Q: The target is the flagellar protein FliJ from Alcaligenaceae.

Target sequence: MKANASLQTLVDLSQNKVDDAARHLQELRTERDAAHSQLDMLQTYRQDYAQRLLNVGQTGVTMANYHNFRRFIVTLDQAISQQNSVIQALEEKMEQGRQLWYGHLQRLKAYETLIDRRLQTQQVQQQRMEQRNSDEIAARLFTRSQTAY

Starting minibinder: MTEKEKLKKILRLLRKAVRISKRTKISPRARRELILLLVPFLNYLFNLMLESAFNGDDPEELEFYSRIFEEAQEMFQEALRIKPRR

This is the structural model for those sequences.
Amino acid sequence: MKANASLQTLVDLSQNKVDDAARHLQELRTERDAAHSQLDMLQTYRQDYAQRLLNVGQTGVTMANYHNFRRFIVTLDQAISQQNSVIQALEEKMEQGRQLWYGHLQRLKAYETLIDRRLQTQQVQQQRMEQRNSDEIAARLFTRSQTAY
Amino acid sequence: MTEKEKLKKILRLLRKAVRISKRTKISPRARRELILLLVPFLNYLFNLMLESAFNGDDPEELEFYSRIFEEAQEMFQEALRIKPRR
Repeated sequence: MKANASLQTLVDLSQNKVDDAARHLQELRTERDAAHSQLDMLQTYRQDYAQRLLNVGQTGVTMANYHNFRRFIVTLDQAISQQNSVIQALEEKMEQGRQLWYGHLQRLKAYETLIDRRLQTQQVQQQRMEQRNSDEIAARLFTRSQTAY
Repeated sequence: MTEKEKLKKILRLLRKAVRISKRTKISPRARRELILLLVPFLNYLFNLMLESAFNGDDPEELEFYSRIFEEAQEMFQEALRIKPRR
């Protein structure tokens, strides 16, 4: 009775940890997908600027304006590099989160197996006790019928 | 308010946001959102400068857009150097 309540508490706690880990993984996935969309936007701007810089060289724009265009492309490359680092860090966190989630899931399954085995053992013991009680009652009834005085 | 005055006001507001963000050590997420806010503004200023260079005859207009674009680039580089709180 008390031992079964303790195991059920461990199952409940383990289920909560599985759910929390899954929620955290979904939050990380959402953040990583947003970071990828942001990277795509930066790369599109960078690609557009590179094409415009080639056209600027043909039109006789001043050297000061040409220098500004090149500086901005360098700045965009720095932003792209930083965004790639963000994505890599998120993927590392997601891998760690998957390992944590799987560990909690394995523990939950272990507790569930223990509860199932304990319930089966209790059922077998209850059936044995019920059979002994039935045999004992039949023996008492047989004894009474032979002593009917 | 003229278009040029609006651009100067927007730049002042964004520069203030970057300076506040530097002082307050914002989260990594807030830093990313600030940088992504600045990119469309810089692209808009770039297009104004480019259009003035190719299609305009007014040297003062080109000087204005080149100057404001340089100031915006400096602001953007400051934003990229913000060290976020972990």

A: All structures and outcomes here are model predictions, not experimental findings.

Q: What comes of mutating Phe46 to His and Asn47 to Gln, in the binder's second helix?

A: Predicted binding is weaker. In the parent, Phe46 rests against target Tyr49, Arg52 and Phe69, while Asn47 hydrogen-bonds to that arginine. The variant cannot be placed reliably. Polar histidine may suit this aromatic patch poorly, but either mutation could be responsible.

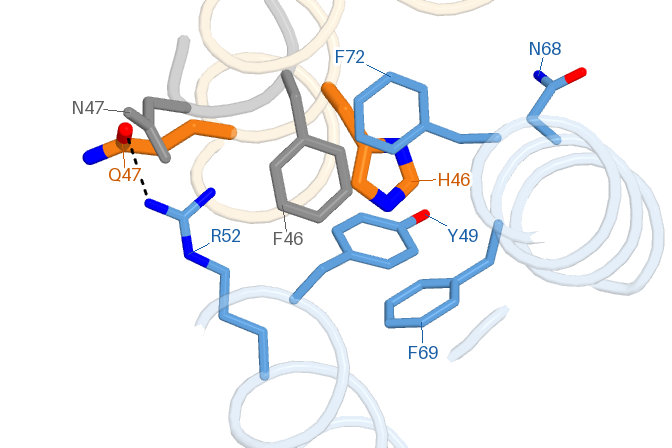
Phe46 to His and Asn47 to Gln, with old side chains gray, new ones orange, and target residues including Tyr49, Arg52 and Phe69 blue. In every panel, a dashed line is a polar contact in that particular model; a bond that most other predictions lack is treated as absent in the text.

Q: What about Arg32 to Asp and Asn43 to Ile in helix 2, with Glu74 to Asp in helix 3?

A: Predicted binding is much stronger, and this variant becomes the parent. Ile43 keeps asparagine's contact with target Tyr45 and adds Phe72, plausibly because a hydrophobic side chain suits those rings. Asp74 forms a salt bridge with target Arg71, which glutamate only grazed. Position 32 trades a salt bridge to target Glu31 for contact with Gln38. No single mutation can take the credit.

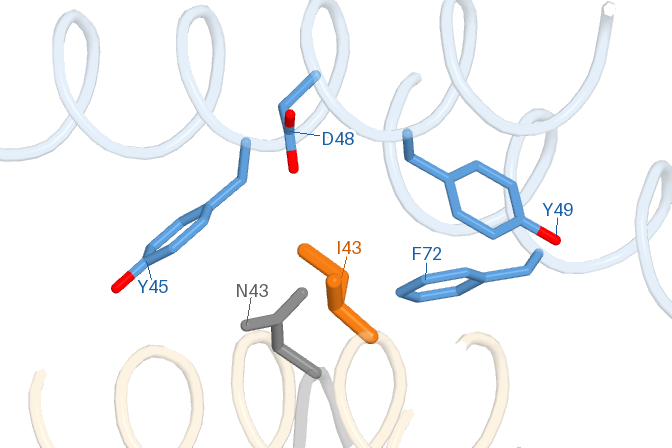
Asn43 to Ile, beside target Tyr45, Tyr49 and Phe72.

Q: And Ala53 to Arg in helix 2, with Phe69 to Trp in helix 3?

A: The pair is expected to reduce affinity sharply. The parent's Ala53 skirts the target's Thr59 to Val61 loop, and its Phe69 meets target Asn68, Phe69 and Phe72. Both replacements are bulkier, so crowding is possible, though there is no dependable pose to show it.

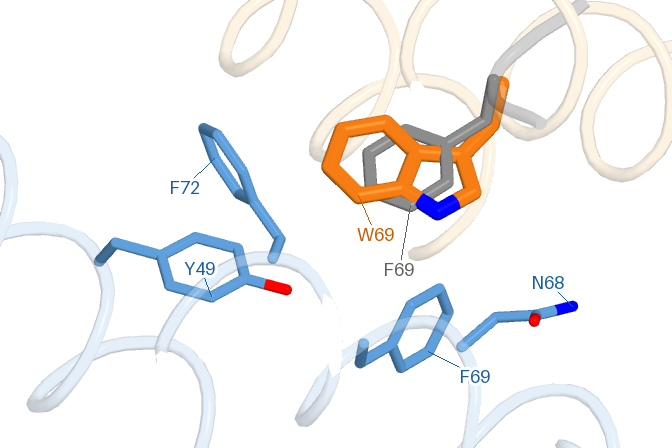
Binder Phe69 to Trp, overlaid on the parent's pose, near target Asn68, Phe69 and Phe72.

Q: How do Leu36 to Ile and Leu42 to Phe in helix 2 fare with Phe76 to Leu in helix 3?

A: They underperform by a wide margin in silico. Position 36 keeps target Gln38 and Leu42 but loses Met41, position 76 loses target Leu76, and position 42 still meets target Phe72. All three remain hydrophobic, which suggests that shape matters too.

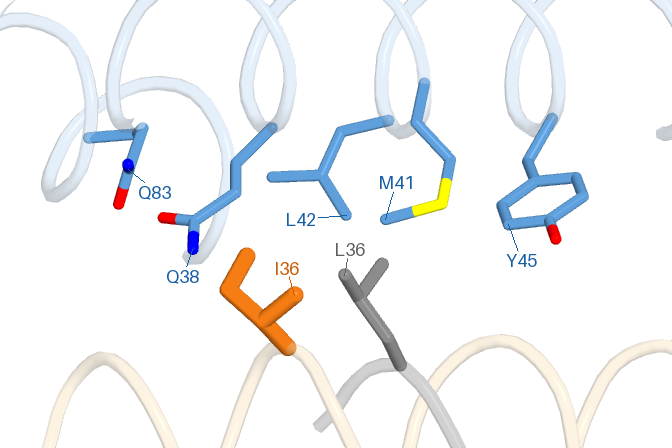
Leu36 to Ile, among target Gln38, Met41 and Leu42.

Q: What does Pro40 to Lys do, within helix 2?

A: It is expected to enhance affinity and is carried forward. Proline lay against target Tyr45, whereas lysine hydrogen-bonds to target Gln38 and leans on Met41. Nearby contacts rearrange, with binder Arg29 gaining a salt bridge to target Glu31. The benefit may come from lysine's reach, from removing a helix-straining proline, or both.

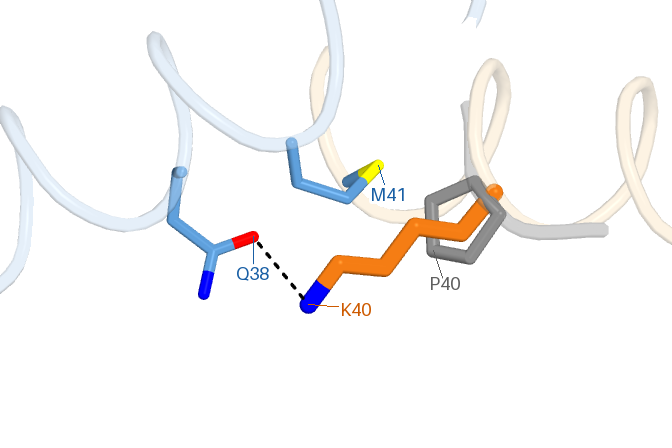
Pro40 to Lys near target Gln38 and Met41, with the old binder overlaid on the new pose.

Q: And Arg31 to Pro, earlier in that helix?

A: Predicted binding is about the same, so the parent stays. Arginine only brushed target Gln82, and proline has no lasting contact, so perhaps little is at stake. The binder shifts, exchanging some contacts for others.

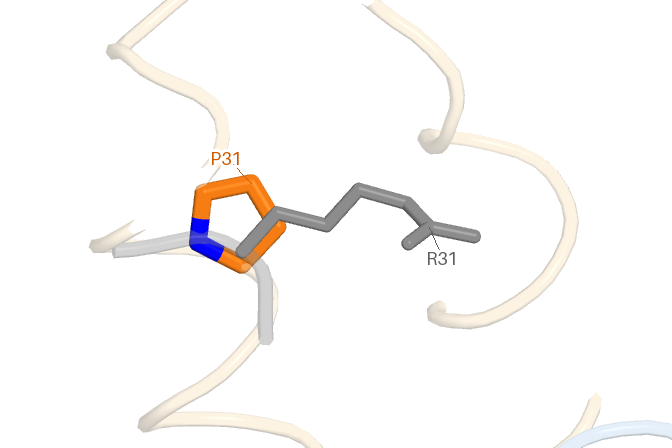
Arg31 to Pro, with the old binder overlaid on the new pose.

Q: What happens with binder Phe69 to Val?

A: The variant ties with the parent in silico and is not kept. The ring contacted target Asn68 and Phe72, while valine scarcely reaches Asn68. New contacts from binder Asn47 and Leu50 to target Tyr49 may compensate.

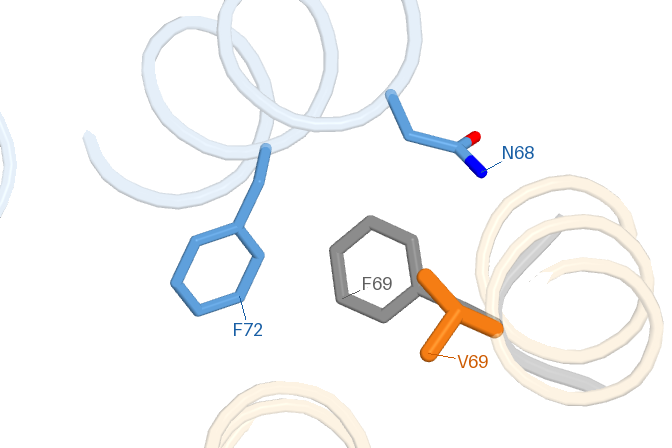
Binder Phe69 to Val, beside target Asn68 and Phe72.

Q: How about Leu42 to Ile and Met49 to Ile, both in helix 2?

A: This variant outperforms the parent in silico and replaces it. Position 42 still meets target Phe72, and position 49 target Phe69. Elsewhere, binder Asp32 moves from target Gln82 and Val86 to Gln38, binder Leu36 regains target Met41, and binder Arg29 loses its salt bridge. Isoleucine may fit the rings more snugly, but the unchanged partners leave the cause unclear.

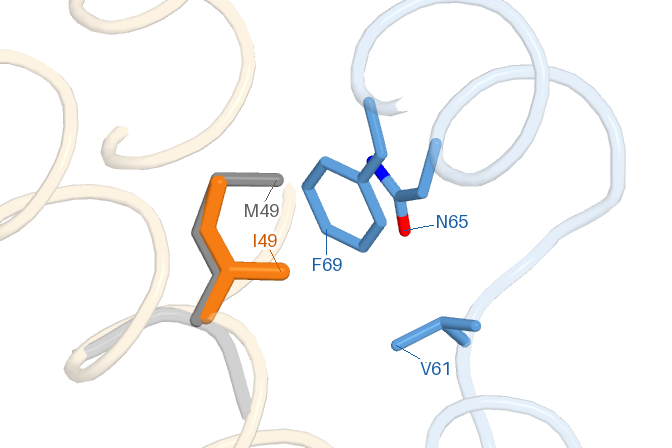
Met49 to Ile near target Val61, Asn65 and Phe69, with the old binder overlaid on the new pose.

Q: What follows from Asp32 to Glu, Ile43 to Pro and Phe46 to Trp, all in helix 2?

A: Predicted binding is weaker. Glu32 adds a hydrogen bond to target Gln83, Pro43 swaps target Tyr45 for Tyr49, and Trp46 leaves target Tyr49 and Arg52 for Val56 and Asn65. Proline may distort the helix, or the larger ring may not fit phenylalanine's place.

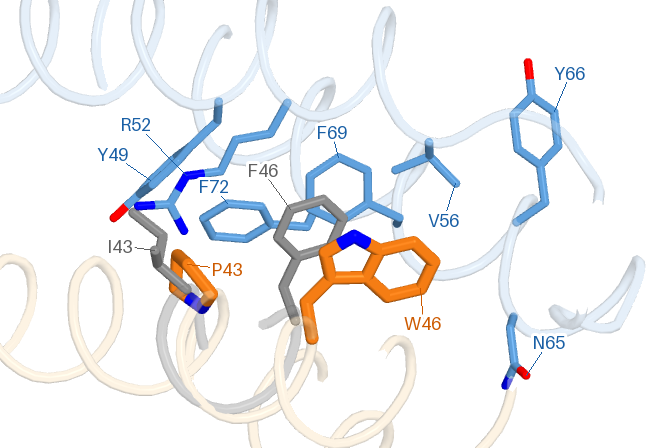
Phe46 to Trp and Ile43 to Pro, with target Tyr49, Arg52, Phe69 and Phe72.

Q: And Phe54 to Lys, late in helix 2?

A: Expected affinity hardly moves, and Phe54 stays. The ring only grazed target Gln58, while lysine lies against target Thr59, suggesting a tolerant position at the rim.

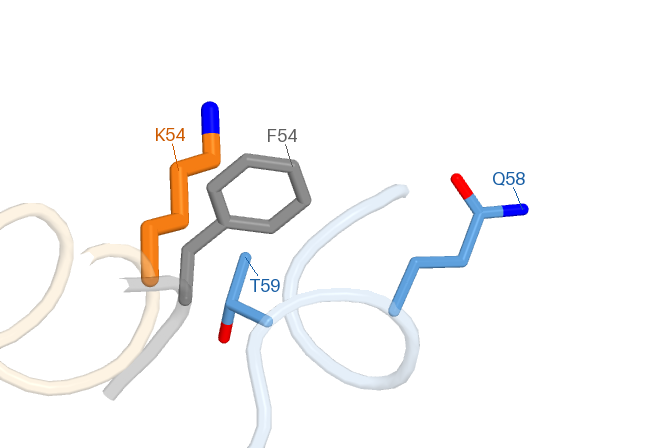
Phe54 to Lys, near target Gln58 and Thr59.

Q: What about Arg31 to Lys, with Glu70 to Ala in helix 3?

A: The variant matches the parent in silico and is set aside. Lysine preserves the hydrogen bond that Arg31 makes to target Gln82 in this parent. Position 70 stays at the fringe of target Asn68 and Arg71, so its charge seems dispensable.

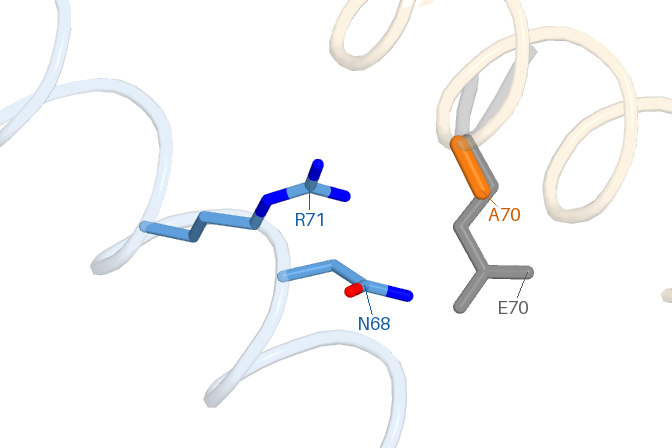
Glu70 to Ala, near target Asn68 and Arg71.

Q: How do Phe46 to Val and Leu50 to Met in helix 2 do with Gln73 to Asn in helix 3?

A: Together they are expected to reduce affinity. The pose shifts, and Val46 loses target Arg52 and Phe69 while gaining Phe72. Met50 leaves target Val56 and Thr59 for Tyr49 and Arg52. Asn73 hydrogen-bonds to target Thr75 instead of the backbone of Asn68 and Phe72. Losing the ring at 46 is a plausible cause, though not an isolated one.

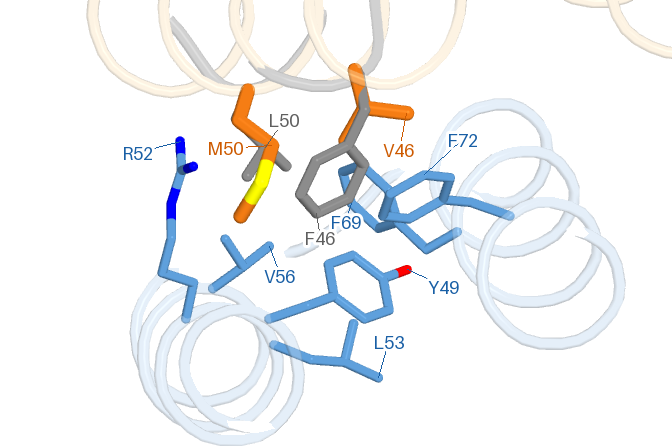
Leu50 to Met and Phe46 to Val near target Tyr49, Arg52 and Phe69, with the old binder overlaid on the new pose.

Q: And Leu62 to Glu with Glu70 to Ala, both in helix 3?

A: Predicted binding is essentially unchanged, and neither is adopted. Glu62 hydrogen-bonds to target Asn65, which leucine hardly reached, and position 70 remains marginal. The new bond may merely replace one with water.

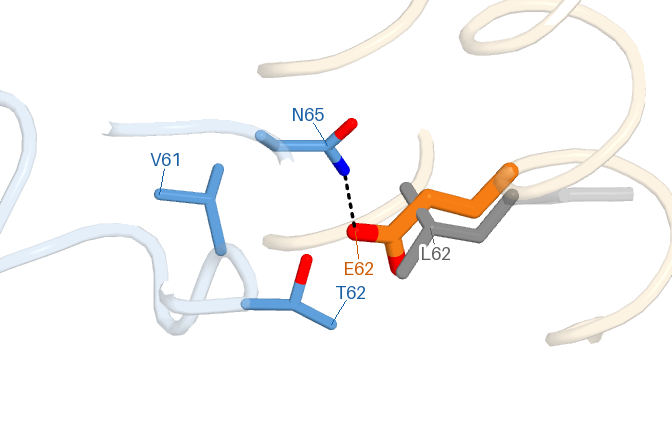
Leu62 to Glu, near target Val61, Thr62 and Asn65.

Q: What of Asn55 to Ala in helix 2, paired with Gln73 to Asn?

A: Expected affinity holds level, so the parent remains. Neither residue at 55 engages the target steadily. The shorter Asn73 gives up glutamine's hydrogen bonds to the target backbone but still touches target Phe72, so those bonds appear nonessential.

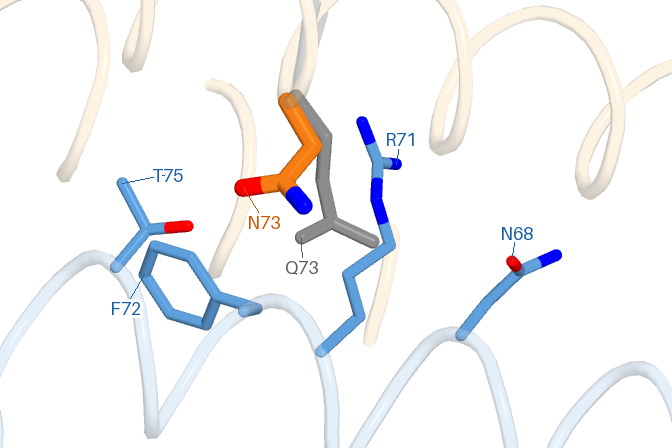
Gln73 to Asn, among target Asn68, Arg71, Phe72 and Thr75.

Q: How does Leu50 to Val fare with Phe54 to Lys?

A: It is a draw in silico, and the parent stands. Val50 keeps target Thr59 but loses Val56 and Phe69. Lys54 rests on that threonine and makes a backbone-to-backbone hydrogen bond with it, possibly offsetting the lost packing.

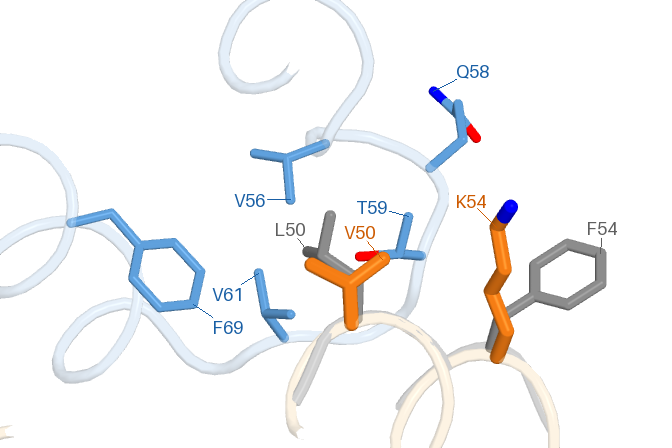
Leu50 to Val and Phe54 to Lys, near target Val56, Thr59 and Phe69.

Q: What about Leu50 to Asn, with Ser66 to Pro and Phe69 to Asn in helix 3?

A: Predicted binding is similar, and none is kept. Asn50 hydrogen-bonds to target Thr59 while losing Val56 and Phe69. Asn69 replaces ring packing with a hydrogen bond to target Asn68, and Pro66 touches target Asn65 without serine's hydrogen bond. This end of the interface seems to accept polar substitutes.

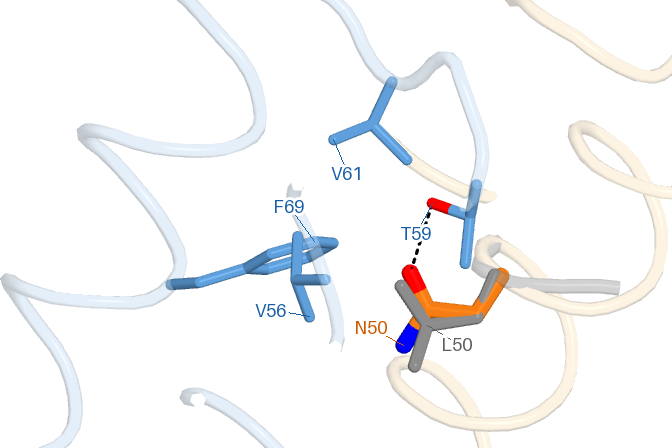
Leu50 to Asn, near target Val56, Thr59, Val61 and Phe69.

Q: And Asp74 to Ala with Gln77 to His, in helix 3?

A: No real change in affinity is expected, so the parent is retained. Ala74 loses the salt bridge to target Arg71, and His77 keeps a hydrogen bond to target Thr75 but not to Arg71. This hints that the salt bridge contributes little.

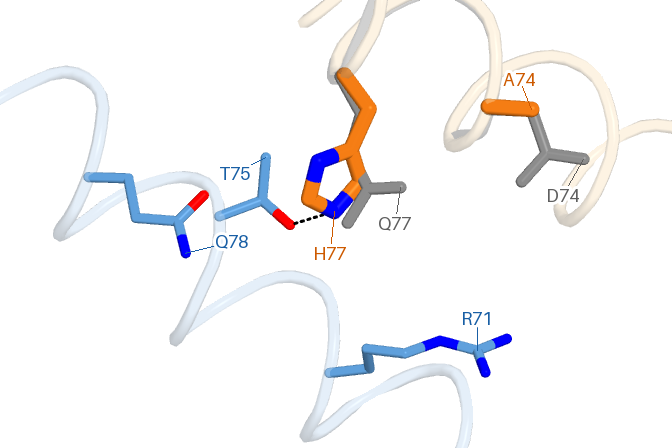
Gln77 to His and Asp74 to Ala, beside target Arg71, Thr75 and Gln78.

Q: What does Lys8 to Arg in helix 1 do alongside Gln73 to Asn?

A: The variant is on a par with the parent in silico and is not adopted. Position 8 has no stable target contact either way. Asn73 touches target Phe72 and exchanges the bonds to the target backbone for one to Thr75, apparently at little cost.

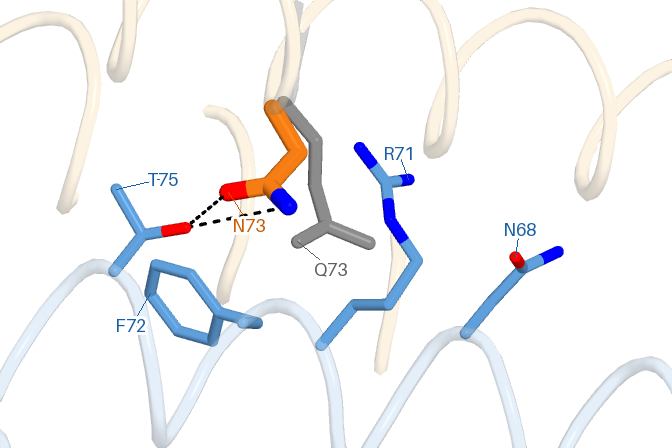
Gln73 to Asn, with target Asn68, Arg71, Phe72 and Thr75.

Q: Which design is best overall?

A: The one carrying Arg32 to Asp, Pro40 to Lys, Leu42 to Ile, Asn43 to Ile, Met49 to Ile and Glu74 to Asp. Its predicted binding is far stronger than the starting design's, and its interface is modelled with confidence.

Final sequence: MTEKEKLKKILRLLRKAVRISKRTKISPRARDELILLLVKFIIYLFNLILESAFNGDDPEELEFYSRIFEEAQDMFQEALRIKPRR

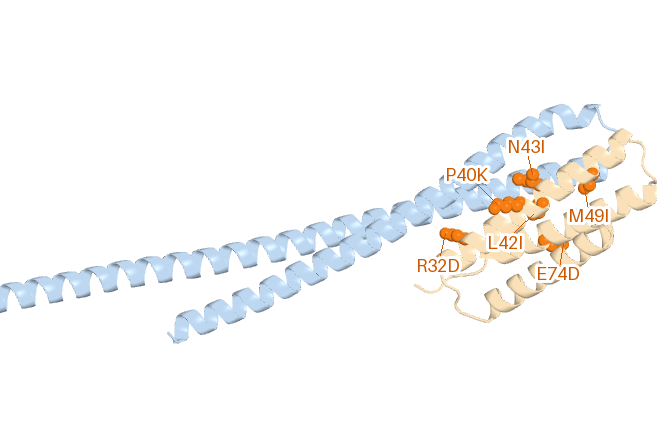
The final complex, with the target pale blue, the binder pale orange and the mutated side chains as orange spheres.

Q: What does this target want from a binder?

A: The predictions favor a hydrophobic face on helix 2 against target Tyr45, Tyr49, Phe69 and Phe72, with isoleucine at binder positions 42, 43 and 49 and phenylalanine at 46. Binder Leu36 and Phe76 extend the packing toward target Met41 and Leu76. These preferences are inferred from grouped mutations; only lysine in place of Pro40 shows a predicted gain alone.

Polar binder residues border this core, with Asp32 at target Gln38, Asn47 at target Arg52 and Gln77 at target Thr75. Binder positions 31, 50, 54, 70, 73 and 74 tolerate change, and extra hydrogen bonds at the rim bring no evident gain.

The predictions disfavor the combinations that replace binder Phe46, reshape positions 36, 42 and 76 together, or enlarge 53 and 69 together, although smaller residues at 69 are tolerated. Proline is accepted at 31 and 66 but looks best avoided at 40 and 43, in the middle of helix 2.